The target is the putative Se/S carrier protein-like domain-containing protein from Bacillota.

Target sequence: MRPKKLQCVVTFQTTTEAMTFEKVAKAAGLSGRIIPLPRAIAAGCGLAWKEDPKYRVLLERLINEHNLVYNKIYELVI

Starting antibody Fv, numbered sequentially along each chain: VH: QITLKESGPTLVKPTQTLTLTCTVSGFSLDDQVVHWIRQPPGKALEWLGVIFIDNIKHYNAAFMSRLTITKDNSKNQVVLTMNNMDPVDTATYYCARNGDKPPAFAYWGQGTLVTVSS VL: DIQMTQSPSSLSASVGDRVTITCKASQDIRDFLAWYQQKPGKAPKLLIYDADTRQTGVPDRFSGSGYGTDFTFTISSLQPEDIATYFCQQTLEYPLTFGQGTKLEIK

Computed backbone of the complex, before any changes:
Amino acid sequence: MRPKKLQCVVTFQTTTEAMTFEKVAKAAGLSGRIIPLPRAIAAGCGLAWKEDPKYRVLLERLINEHNLVYNKIYELVI
Amino acid sequence: QITLKESGPTLVKPTQTLTLTCTVSGFSLDDQVVHWIRQPPGKALEWLGVIFIDNIKHYNAAFMSRLTITKDNSKNQVVLTMNNMDPVDTATYYCARNGDKPPAFAYWGQGTLVTVSS
Amino acid sequence: DIQMTQSPSSLSASVGDRVTITCKASQDIRDFLAWYQQKPGKAPKLLIYDADTRQTGVPDRFSGSGYGTDFTFTISSLQPEDIATYFCQQTLEYPLTFGQGTKLEIK
């Protein structure tokens, strides 16, 4: 059984927002990935972006610089 | 295998426009970005800029009045244009790409020396 | 802009010596720092990223440490092939900025 870890989770209202976010984040060198929306979150589309919390500052800067559209950022143990 | 290669003129006269092309292979410009970086002889590296996949551009403010970066994904090319060249712009020009971790340049072209002189 | 200041600017050492180079950032960059090796006429080679993590294929004698503004790069036992210029880069924000380099020579 793999241990759960604290993760940074970005949620979206639409699939288009999620796909655009993934494309820009990967191009910026972030190693996160799209995941199914965790059950603990009841909002938006069924996709989220998972990232190591260490890189949250880079993720937030990327969001601002590229005007990325998202719903909310959570930190969850998953 | 990931590769990057710079090409273009090696001698430019003052006031002329420099155009350099970075040709890439082993990855898609639909997914990855290429940065331009230069190194004057015997001096520190200077980051010039990048064009992202969403066409947002980030330029070093010291150069942004004369600098344009464009790309053609179908040709695997990223192009640097720098207007009004001066002898102080003599440098080796590199294109580079991030590795798998944030933003450290794991992949570099071999570089091309551009001399600006009369 | 975040300025990166290295010391020393040059360094001469013998094979087998421990070599230490420092890099200071003008503001807090956490651990968003990379170290590069550049041999004459060649492109830079990434050695260390995130202040202390070795890039794949980099020998164990190369290491890095630091957090915030003060960073250290160490070669634990200098080898003849380590003659190069070494420099740091902050990876936190644009414009990305580089240290001026430390030229390492063998006595």
């Amino acid at each position: 059984m793999r241990p759960k870890k604290l993760q940074c989770v970005v949620t979206f209202q639409t699939t288009t927002e999620a796909m655009t976010f993934e494309k820009v984040a990967k191009a910026a060198g972030l190693s996160g990935r799209i995941i199914p929306l965790p059950r603990a979150i009841a909002a938006g589309c069924g996709l989220a972006w998972k990232e190591d919390p260490k890189y949250r500052v880079l993720l937030e800067r990327l969001i601002n610089e590229h005007n990325l559209v998202y719903n909310k950022i959570y930190e969850l143990v998953i | 295998q990931i590769t990057l290669k710079e090409s273009g003129p090696t001698l430019v006269k003052p006031t002329q426009t420099l155009t350099l092309t970075c040709t890439v292979s082993g990855f898609s410009l639909d997914d990855q970005v290429v940065h331009w970086i230069r190194q004057p002889p015997g001096k520190a590296l200077e980051w010039l800029g990048v064009i992202f996949i969403d066409n947002i551009k980030h330029y070093n403010a010291a150069f942004m009045s004369r600098l344009t970066i464009t790309k053609d994904n179908s040709k695997n090319q990223v192009v640097l244009t720098m207007n009004n060249m001066d002898p102080v712009d003599t440098a080796t020009y590199y294109c580079a790409r991030n590795g798998d971790k944030p933003p450290a340049f794991a992949y570099w072209g071999q570089g091309t020396l551009v001399t600006v002189s009369s | 802009d975040i300025q990166m200041t290295q010391s020393p600017s040059s360094l001469s050492a013998s094979v087998g010596d421990r070599v230490t180079i420092t890099c200071k950032a003008s503001q807090d960059i956490r651990d968003f720092l990379a170290w590069y090796q550049q041999k004459p006429g060649k492109a830079p080679k990434l050695l260390i990223y995130d202040a202390d993590t070795r890039q794949t294929g980099v020998p164990d004698r190369f290491s890095g440490s630091g957090y915030g503004t003060d960073f250290t790069f160490t070669i634990s036992s200098l080898q003849p092939e380590d003659i190069a210029t070494y420099f740091c880069q902050q990876t936190l924000e644009y414009p990305l900025t580089f240290g001026q380099g430390t030229k390492l020579e063998i006595k």

All structures and outcomes here are computed predictions, not measurements, and real binding may differ.

Trial 1 makes the swap VH D54N, and predicted affinity is far lower. VH Asp54 sits in CDR-H2 against target Val24 and His66, hydrogen bonding to the histidine. With asparagine, the antibody cannot be placed reliably. The two side chains are similar in size, so the negative charge probably matters.

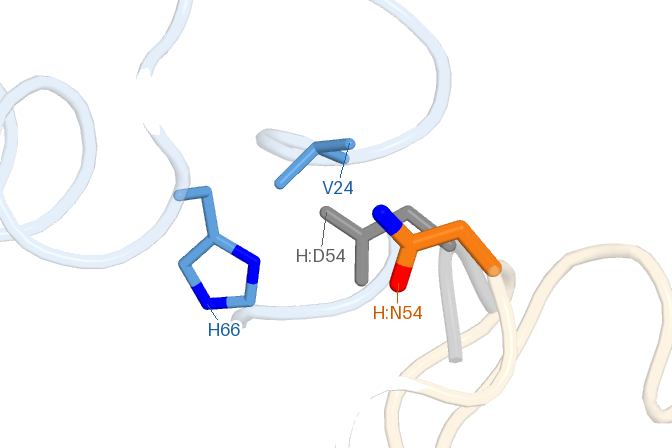
VH D54N overlaid on the parent pose, with the old side chain gray, the new one orange, and target Val24 and His66 blue. In every panel, a dashed line is a polar contact in that particular model; the discussion ignores those that don't recur across predictions.

Trial 2, VH K101L in CDR-H3, is expected to hurt badly. The lysine only grazes target Gly29, Ser31 and Tyr55, yet leucine leaves the binding mode uncertain. Such light contacts do not explain the loss.

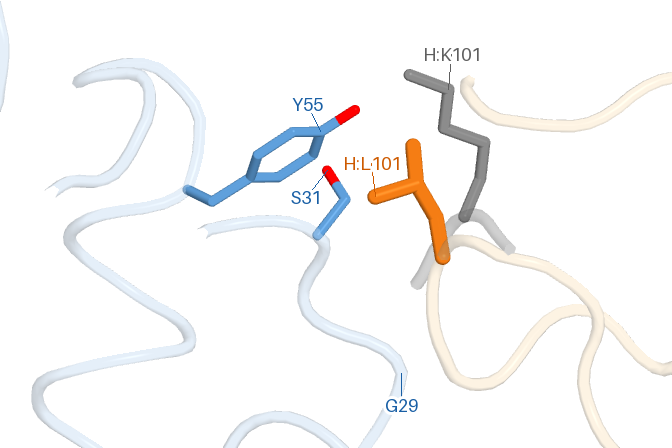
VH K101L on the parent pose, beside target Gly29, Ser31 and Tyr55.

With VH F52I in trial 3, predicted affinity decreases sharply. This CDR-H2 phenylalanine lies across target Val24, Ala27, Ala28 and His66. The variant yields no dependable complex, perhaps because a branched side chain cannot cover the patch as a flat ring does.

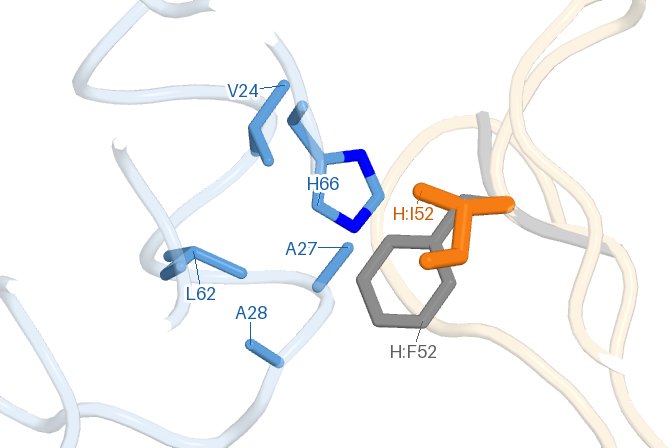
VH F52I on the parent pose, with target Val24, Ala27, Ala28, Leu62 and His66.

Trial 4 tries VH Q32R/F52G, and predicted affinity is lower. VH Gln32 only brushes target Lys26 and Ala27, so the missing ring is the likelier cause. With no trustworthy pose, it is unclear why this pair costs less than isoleucine alone.

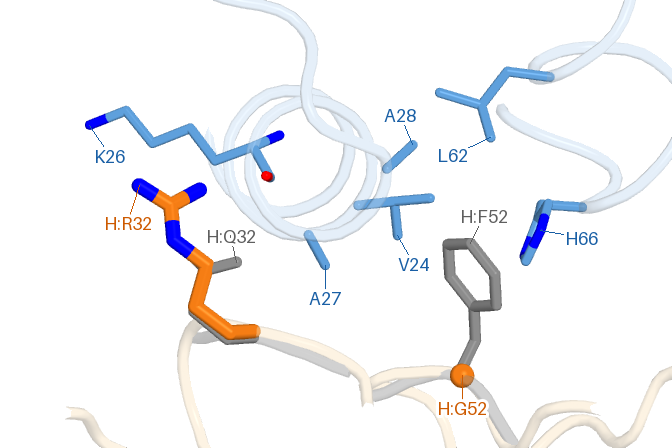
VH Q32R/F52G on the parent pose, near target Val24, Lys26, Ala27 and His66.

Trial 5 pairs VH P102E with VL R30H and is expected to hurt greatly. VH Pro102 rests on target Leu30 and Leu58, and VL Arg30 on target Val57. Putting a carboxylate beside two leucines may be costly, but the variant's placement is uncertain and neither swap is isolated.

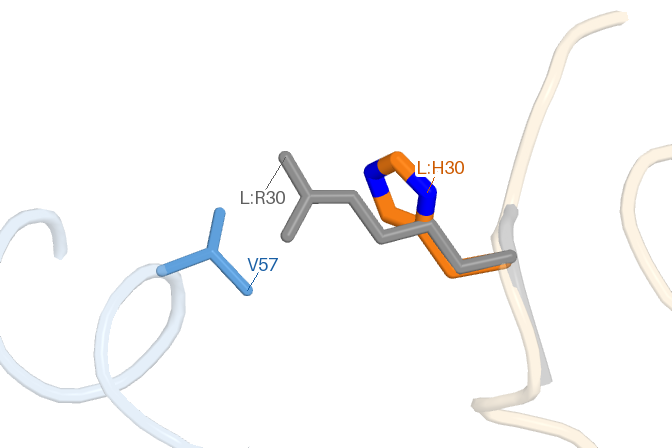
VL R30H on the parent pose, beside target Val57.

Trial 6 makes VH D31L/V33N in CDR-H1, and predicted affinity increases. Where the aspartate skimmed target Lys26 and Ala27, leucine leans on target Lys23, plausibly along its hydrocarbon stem. Asparagine keeps the valine's contact with target Ala27.

Nearby, VH His58 moves its hydrogen bond from target His66 to Glu65, VH Asn98 gains one to the target Ala27 backbone, and VL Tyr94 meets target Arg61. VH Phe52 leaves target Ala27 and Ala28. Neither swap can take sole credit, and both enter the parent sequence.

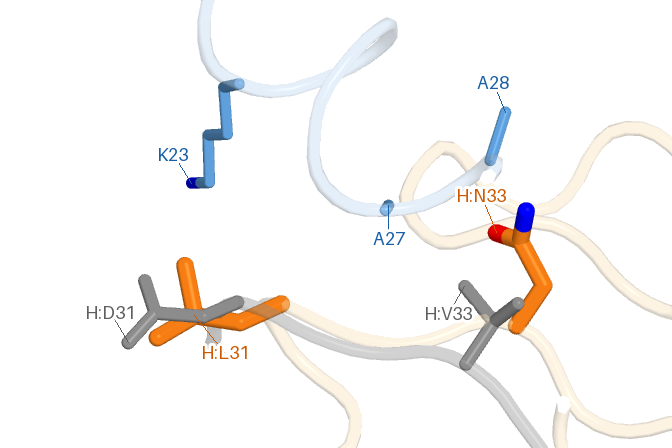
VH D31L/V33N with target Lys23, Ala27 and Ala28.

Trial 7, VL D31E in CDR-L1, is expected to help. Aspartate forms a salt bridge with target Lys54, whereas glutamate, one methylene longer, simply lies against it. The extra reach may fit better, though the contacts alone do not explain the gain. The swap is carried forward.

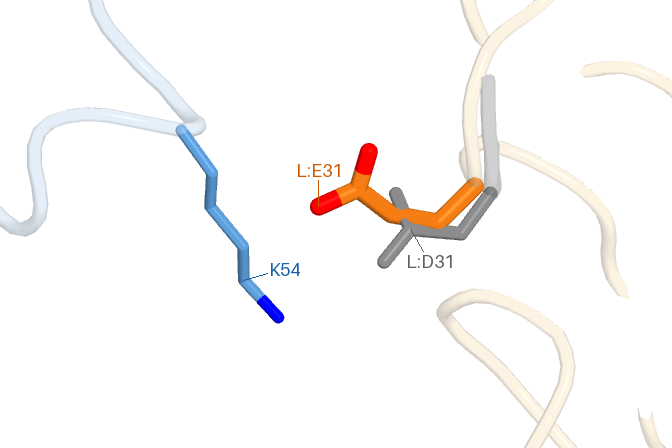
VL D31E beside target Lys54.

For VL E31D/L92A/E93G/Y94R in trial 8, predicted affinity is much lower. VL Asp31 restores the salt bridge but undoes the previous swap. In CDR-L3, Ala92 keeps the backbone hydrogen bond to target Arg61 but loses target Val57, and position 93 stays marginal. VL Arg94 pairs with target Glu65, yet puts positive charge beside target Arg61, where tyrosine had rested. Repulsion and lost packing may both contribute.

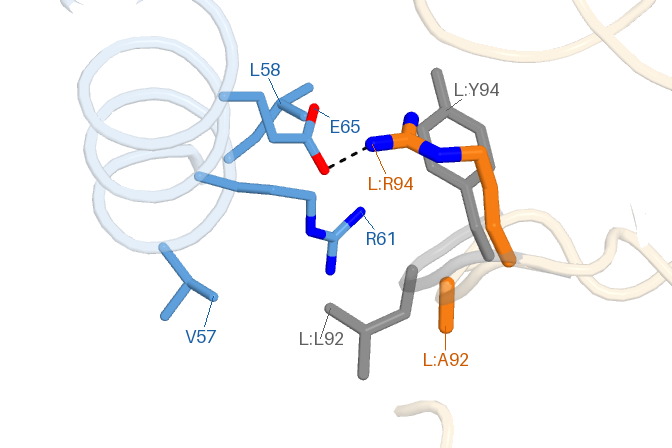
VL L92A/Y94R with target Val57, Leu58, Arg61 and Glu65.

Trial 9 combines VH D30A/H58K with VL R30D/L92A, and predicted affinity decreases steeply. VH Asp30 has no lasting contact, but VH His58 hydrogen bonds to target Glu65, VL Arg30 bonds to the target Lys54 backbone, and VL Leu92 covers target Val57. No reliable complex emerges. One possible cause is that aspartate cannot replace arginine as a hydrogen bond donor.

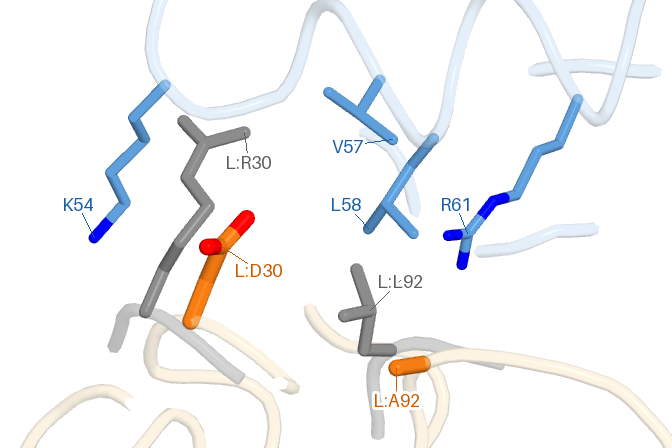
VL R30D/L92A with target Lys54, Val57, Leu58 and Arg61.

In trial 10, VH L31K/N98S with VL F32T/L92I is expected to hurt. The antibody docks differently. Neither new VH residue holds a contact, so the bond from VH Asn98 to the target Ala28 backbone is gone. VL Phe32 had covered target Tyr55 and Val57, while VL Thr32 and Ile92 only skim the surface, suggesting a lost hydrophobic anchor.

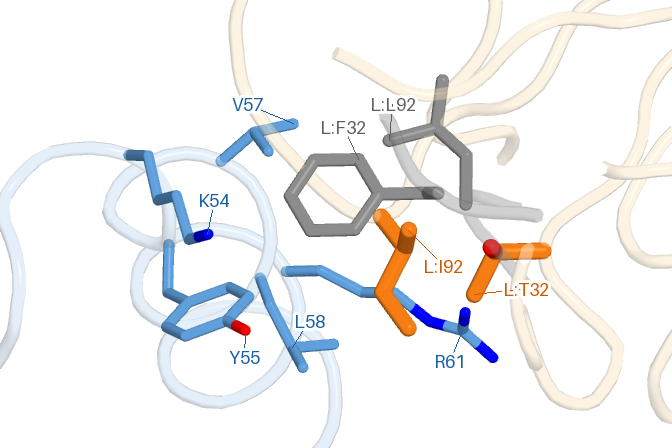
VL F32T/L92I with target Lys54, Tyr55, Val57, Leu58 and Arg61.

Trial 11 introduces VH D30E/P102I, and predicted affinity is far lower. VH position 30 has no stable contact before or after. The proline lightly touches target Gly29, while isoleucine finds no partner in what is now a different pose. These local contacts say little about why.

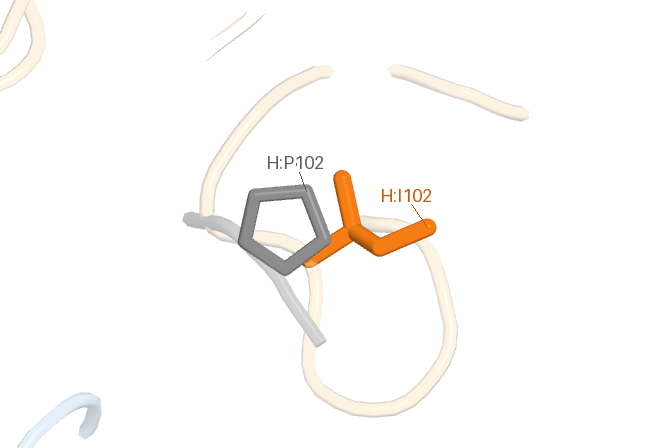
VH P102I, with the parent antibody overlaid on the variant's pose.

With VH I56K/H58K/N98P/P102I in trial 12, predicted affinity increases greatly. In CDR-H2, Lys56 stays on target His66 but gives up target Glu65, and Lys58 loses the histidine's hydrogen bond to that glutamate. In CDR-H3, Pro98 rests against target Ala28 instead of bonding to it, Ile102 makes a backbone-to-backbone hydrogen bond with target Gly29, and Pro103 gains target Tyr55.

H58K and P102I each appeared in an unfavorable combination earlier, so context seems decisive. Relocating a proline may reshape CDR-H3 so that its backbone meets the target's loop. All four swaps join the parent sequence.

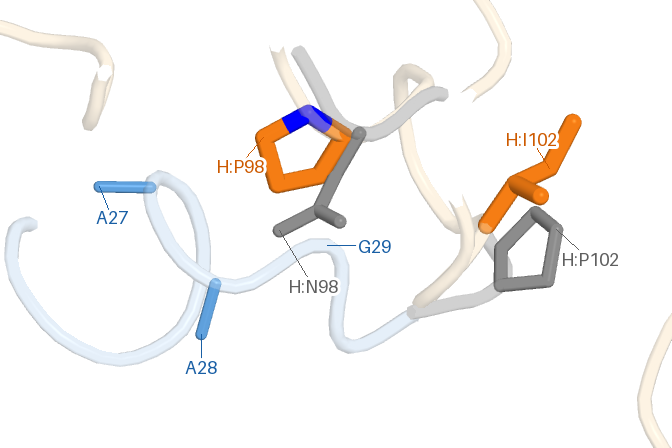
VH N98P/P102I with target Ala27, Ala28 and Gly29.

Trial 13, VL R30Q/F32D, is expected to hurt severely. VL Arg30 bonds to the target Lys54 backbone and touches Val57, while VL Phe32 spans target Tyr55, Val57 and Leu58. The variant cannot be docked with confidence. A small, charged aspartate probably suits this hydrophobic patch poorly, though the glutamine may contribute.

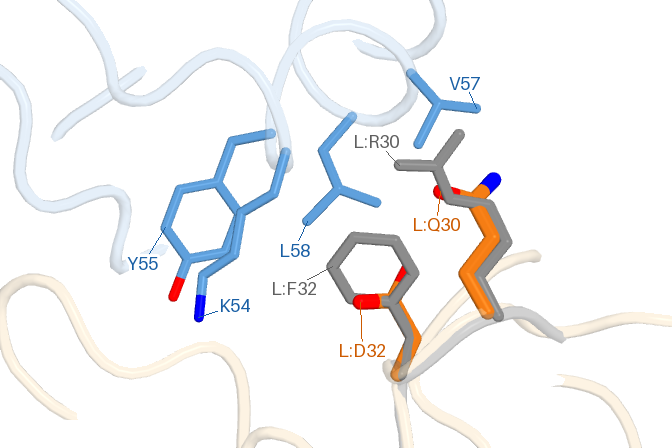
VL R30Q/F32D on the parent pose, with target Lys54, Tyr55, Val57 and Leu58.

Trial 14 joins VH K56M/I102L to VL E31Q/F32W, and predicted affinity is much lower. The pose shifts, and the first three positions lose their hold on target His66, Gly29 and Lys54, respectively. Of the phenylalanine's three partners, tryptophan keeps only target Leu58. The larger ring may fit poorly, but any of the swaps could drive the shift.

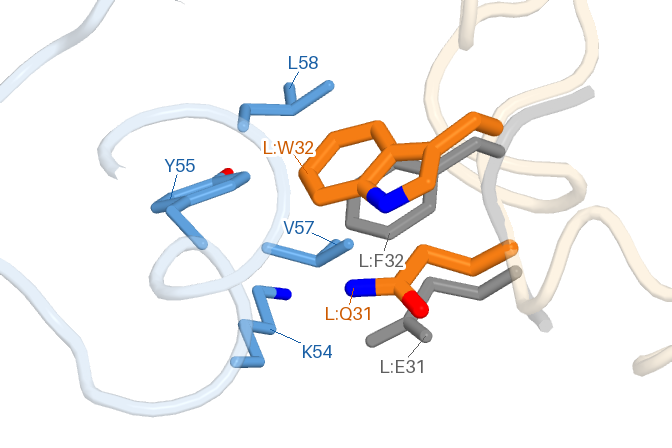
VL E31Q/F32W with target Lys54, Tyr55, Val57 and Leu58.

After VH L31E/I53M/D54Q and VL L92K in trial 15, predicted affinity decreases sharply. VH Glu31 leaves target Lys23, VH Met53 loses target Ala27, and VH Gln54 drops the bond to target His66, again pointing to the aspartate's importance. VL Lys92 keeps the leucine's contacts, but VL Phe32 slips off target Val57. A new salt bridge from VH Lys56 to target Glu65 apparently cannot compensate.

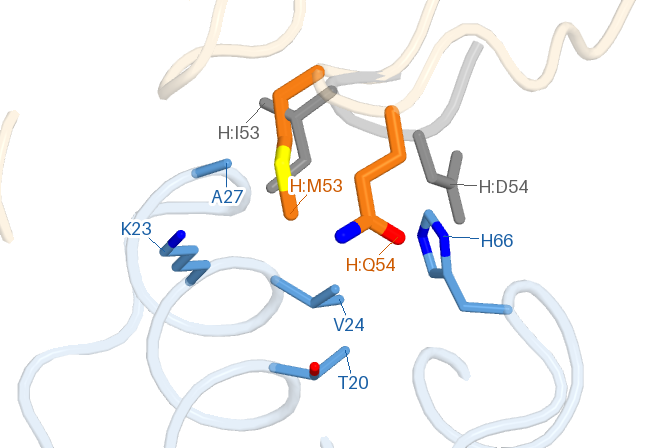
VH I53M/D54Q with target Thr20, Lys23, Val24, Ala27 and His66.

Trial 16 tests VH D54L/K101S with VL F32Y/D50K, and predicted affinity is far lower. In the parent sequence, VL Asp50 of CDR-L2 forms a salt bridge with target Lys54 and a hydrogen bond with Tyr55, so lysine there is likely to be repelled. The other swaps alter the partners of target His66, Ser31 and the hydrophobic patch. No credible pose remains, and the causes cannot be separated.

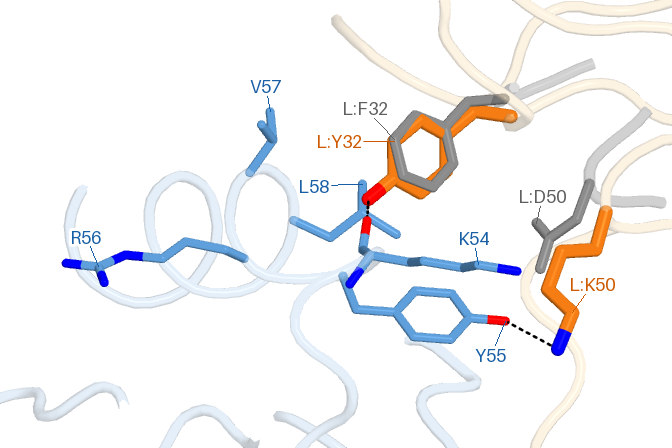
VL F32Y/D50K with target Lys54, Tyr55, Arg56, Val57 and Leu58.

In trial 17, VH N33R with VL R30Y/D50N/Y94F is expected to hurt badly. VH Asn33 hydrogen bonds to the target Ala27 backbone, where arginine may be too bulky. VL also loses both side chains that bond to target Lys54, along with the hydroxyl of its Tyr94. The new contacts cannot be read reliably.

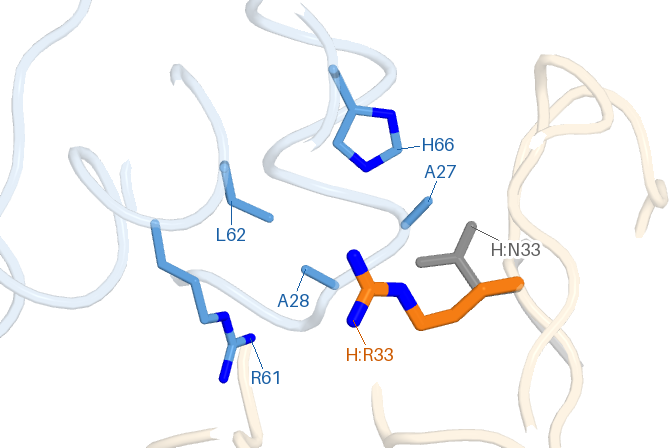
VH N33R on the parent pose, with target Ala27, Ala28, Arg61, Leu62 and His66.

Trial 18 makes VH L31D/K56I with VL R30Y/Y94F, and predicted affinity decreases greatly. VH Asp31 gains a salt bridge to target Lys23, while VH Ile56 and VL Phe94 keep their predecessors' contacts. VL Tyr30 stays on target Val57 but lacks the bond to the Lys54 backbone, and VH Pro103 leaves target Tyr55. These losses, and that of the leucine, may outweigh the new charge pair.

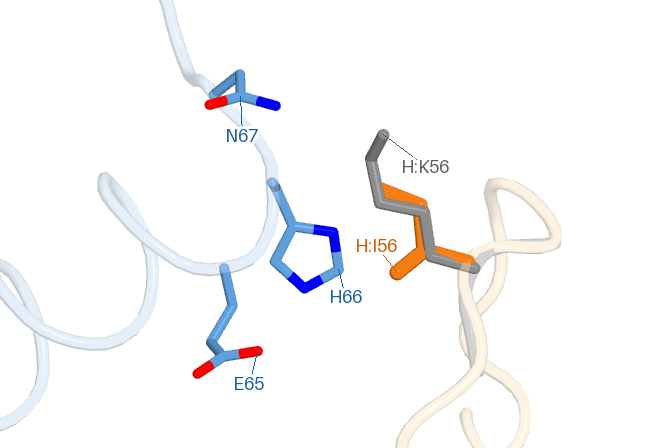
VH K56I with target Glu65, His66 and Asn67.

The best design is the one from trial 12, with predicted affinity far higher than at the start. It carries VH D31L/V33N/I56K/H58K/N98P/P102I and VL D31E.

Final sequence: VH: QITLKESGPTLVKPTQTLTLTCTVSGFSLDLQNVHWIRQPPGKALEWLGVIFIDNKKKYNAAFMSRLTITKDNSKNQVVLTMNNMDPVDTATYYCARPGDKIPAFAYWGQGTLVTVSS VL: DIQMTQSPSSLSASVGDRVTITCKASQDIREFLAWYQQKPGKAPKLLIYDADTRQTGVPDRFSGSGYGTDFTFTISSLQPEDIATYFCQQTLEYPLTFGQGTKLEIK

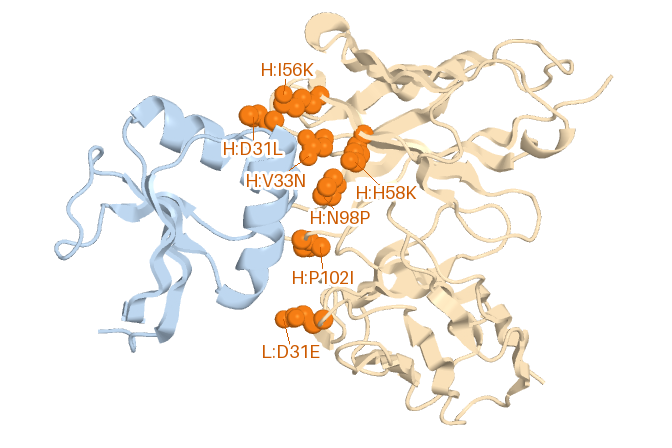
The final complex, with the target pale blue, the antibody pale orange and side chains that differ from the start as orange spheres.

Against this target, the predictions favor hydrophobic cover on two helical patches. VL Phe32 and Leu92 serve the patch formed by target Tyr55, Val57 and Leu58. VH Leu31, Phe52 and Ile53 serve the one around target Lys23, Val24, Ala27 and His66.

The favored polar partners are VH Asp54 for target His66, VH Asn33 for the target Ala27 backbone, and VL Arg30, Glu31 and Asp50 around target Lys54. VL Tyr94 supplies an uncharged ring beside target Arg61 and Glu65. In CDR-H3, the predictions favor keeping Lys101 and combining Pro98 with Ile102 against target Ala28 and Gly29.

The evidence is cleanest for VH Phe52, Asp54 and Lys101 and for VL Glu31, whose positions were tested singly. The rest is inferred from combinations. The predictions argue against neutralizing VH Asp54 or VL Asp50, replacing either interface phenylalanine, or placing positive charge near target Lys54 or Arg61 through VL positions 50 and 94. They also give no reason to trade packing or backbone hydrogen bonds for an extra salt bridge.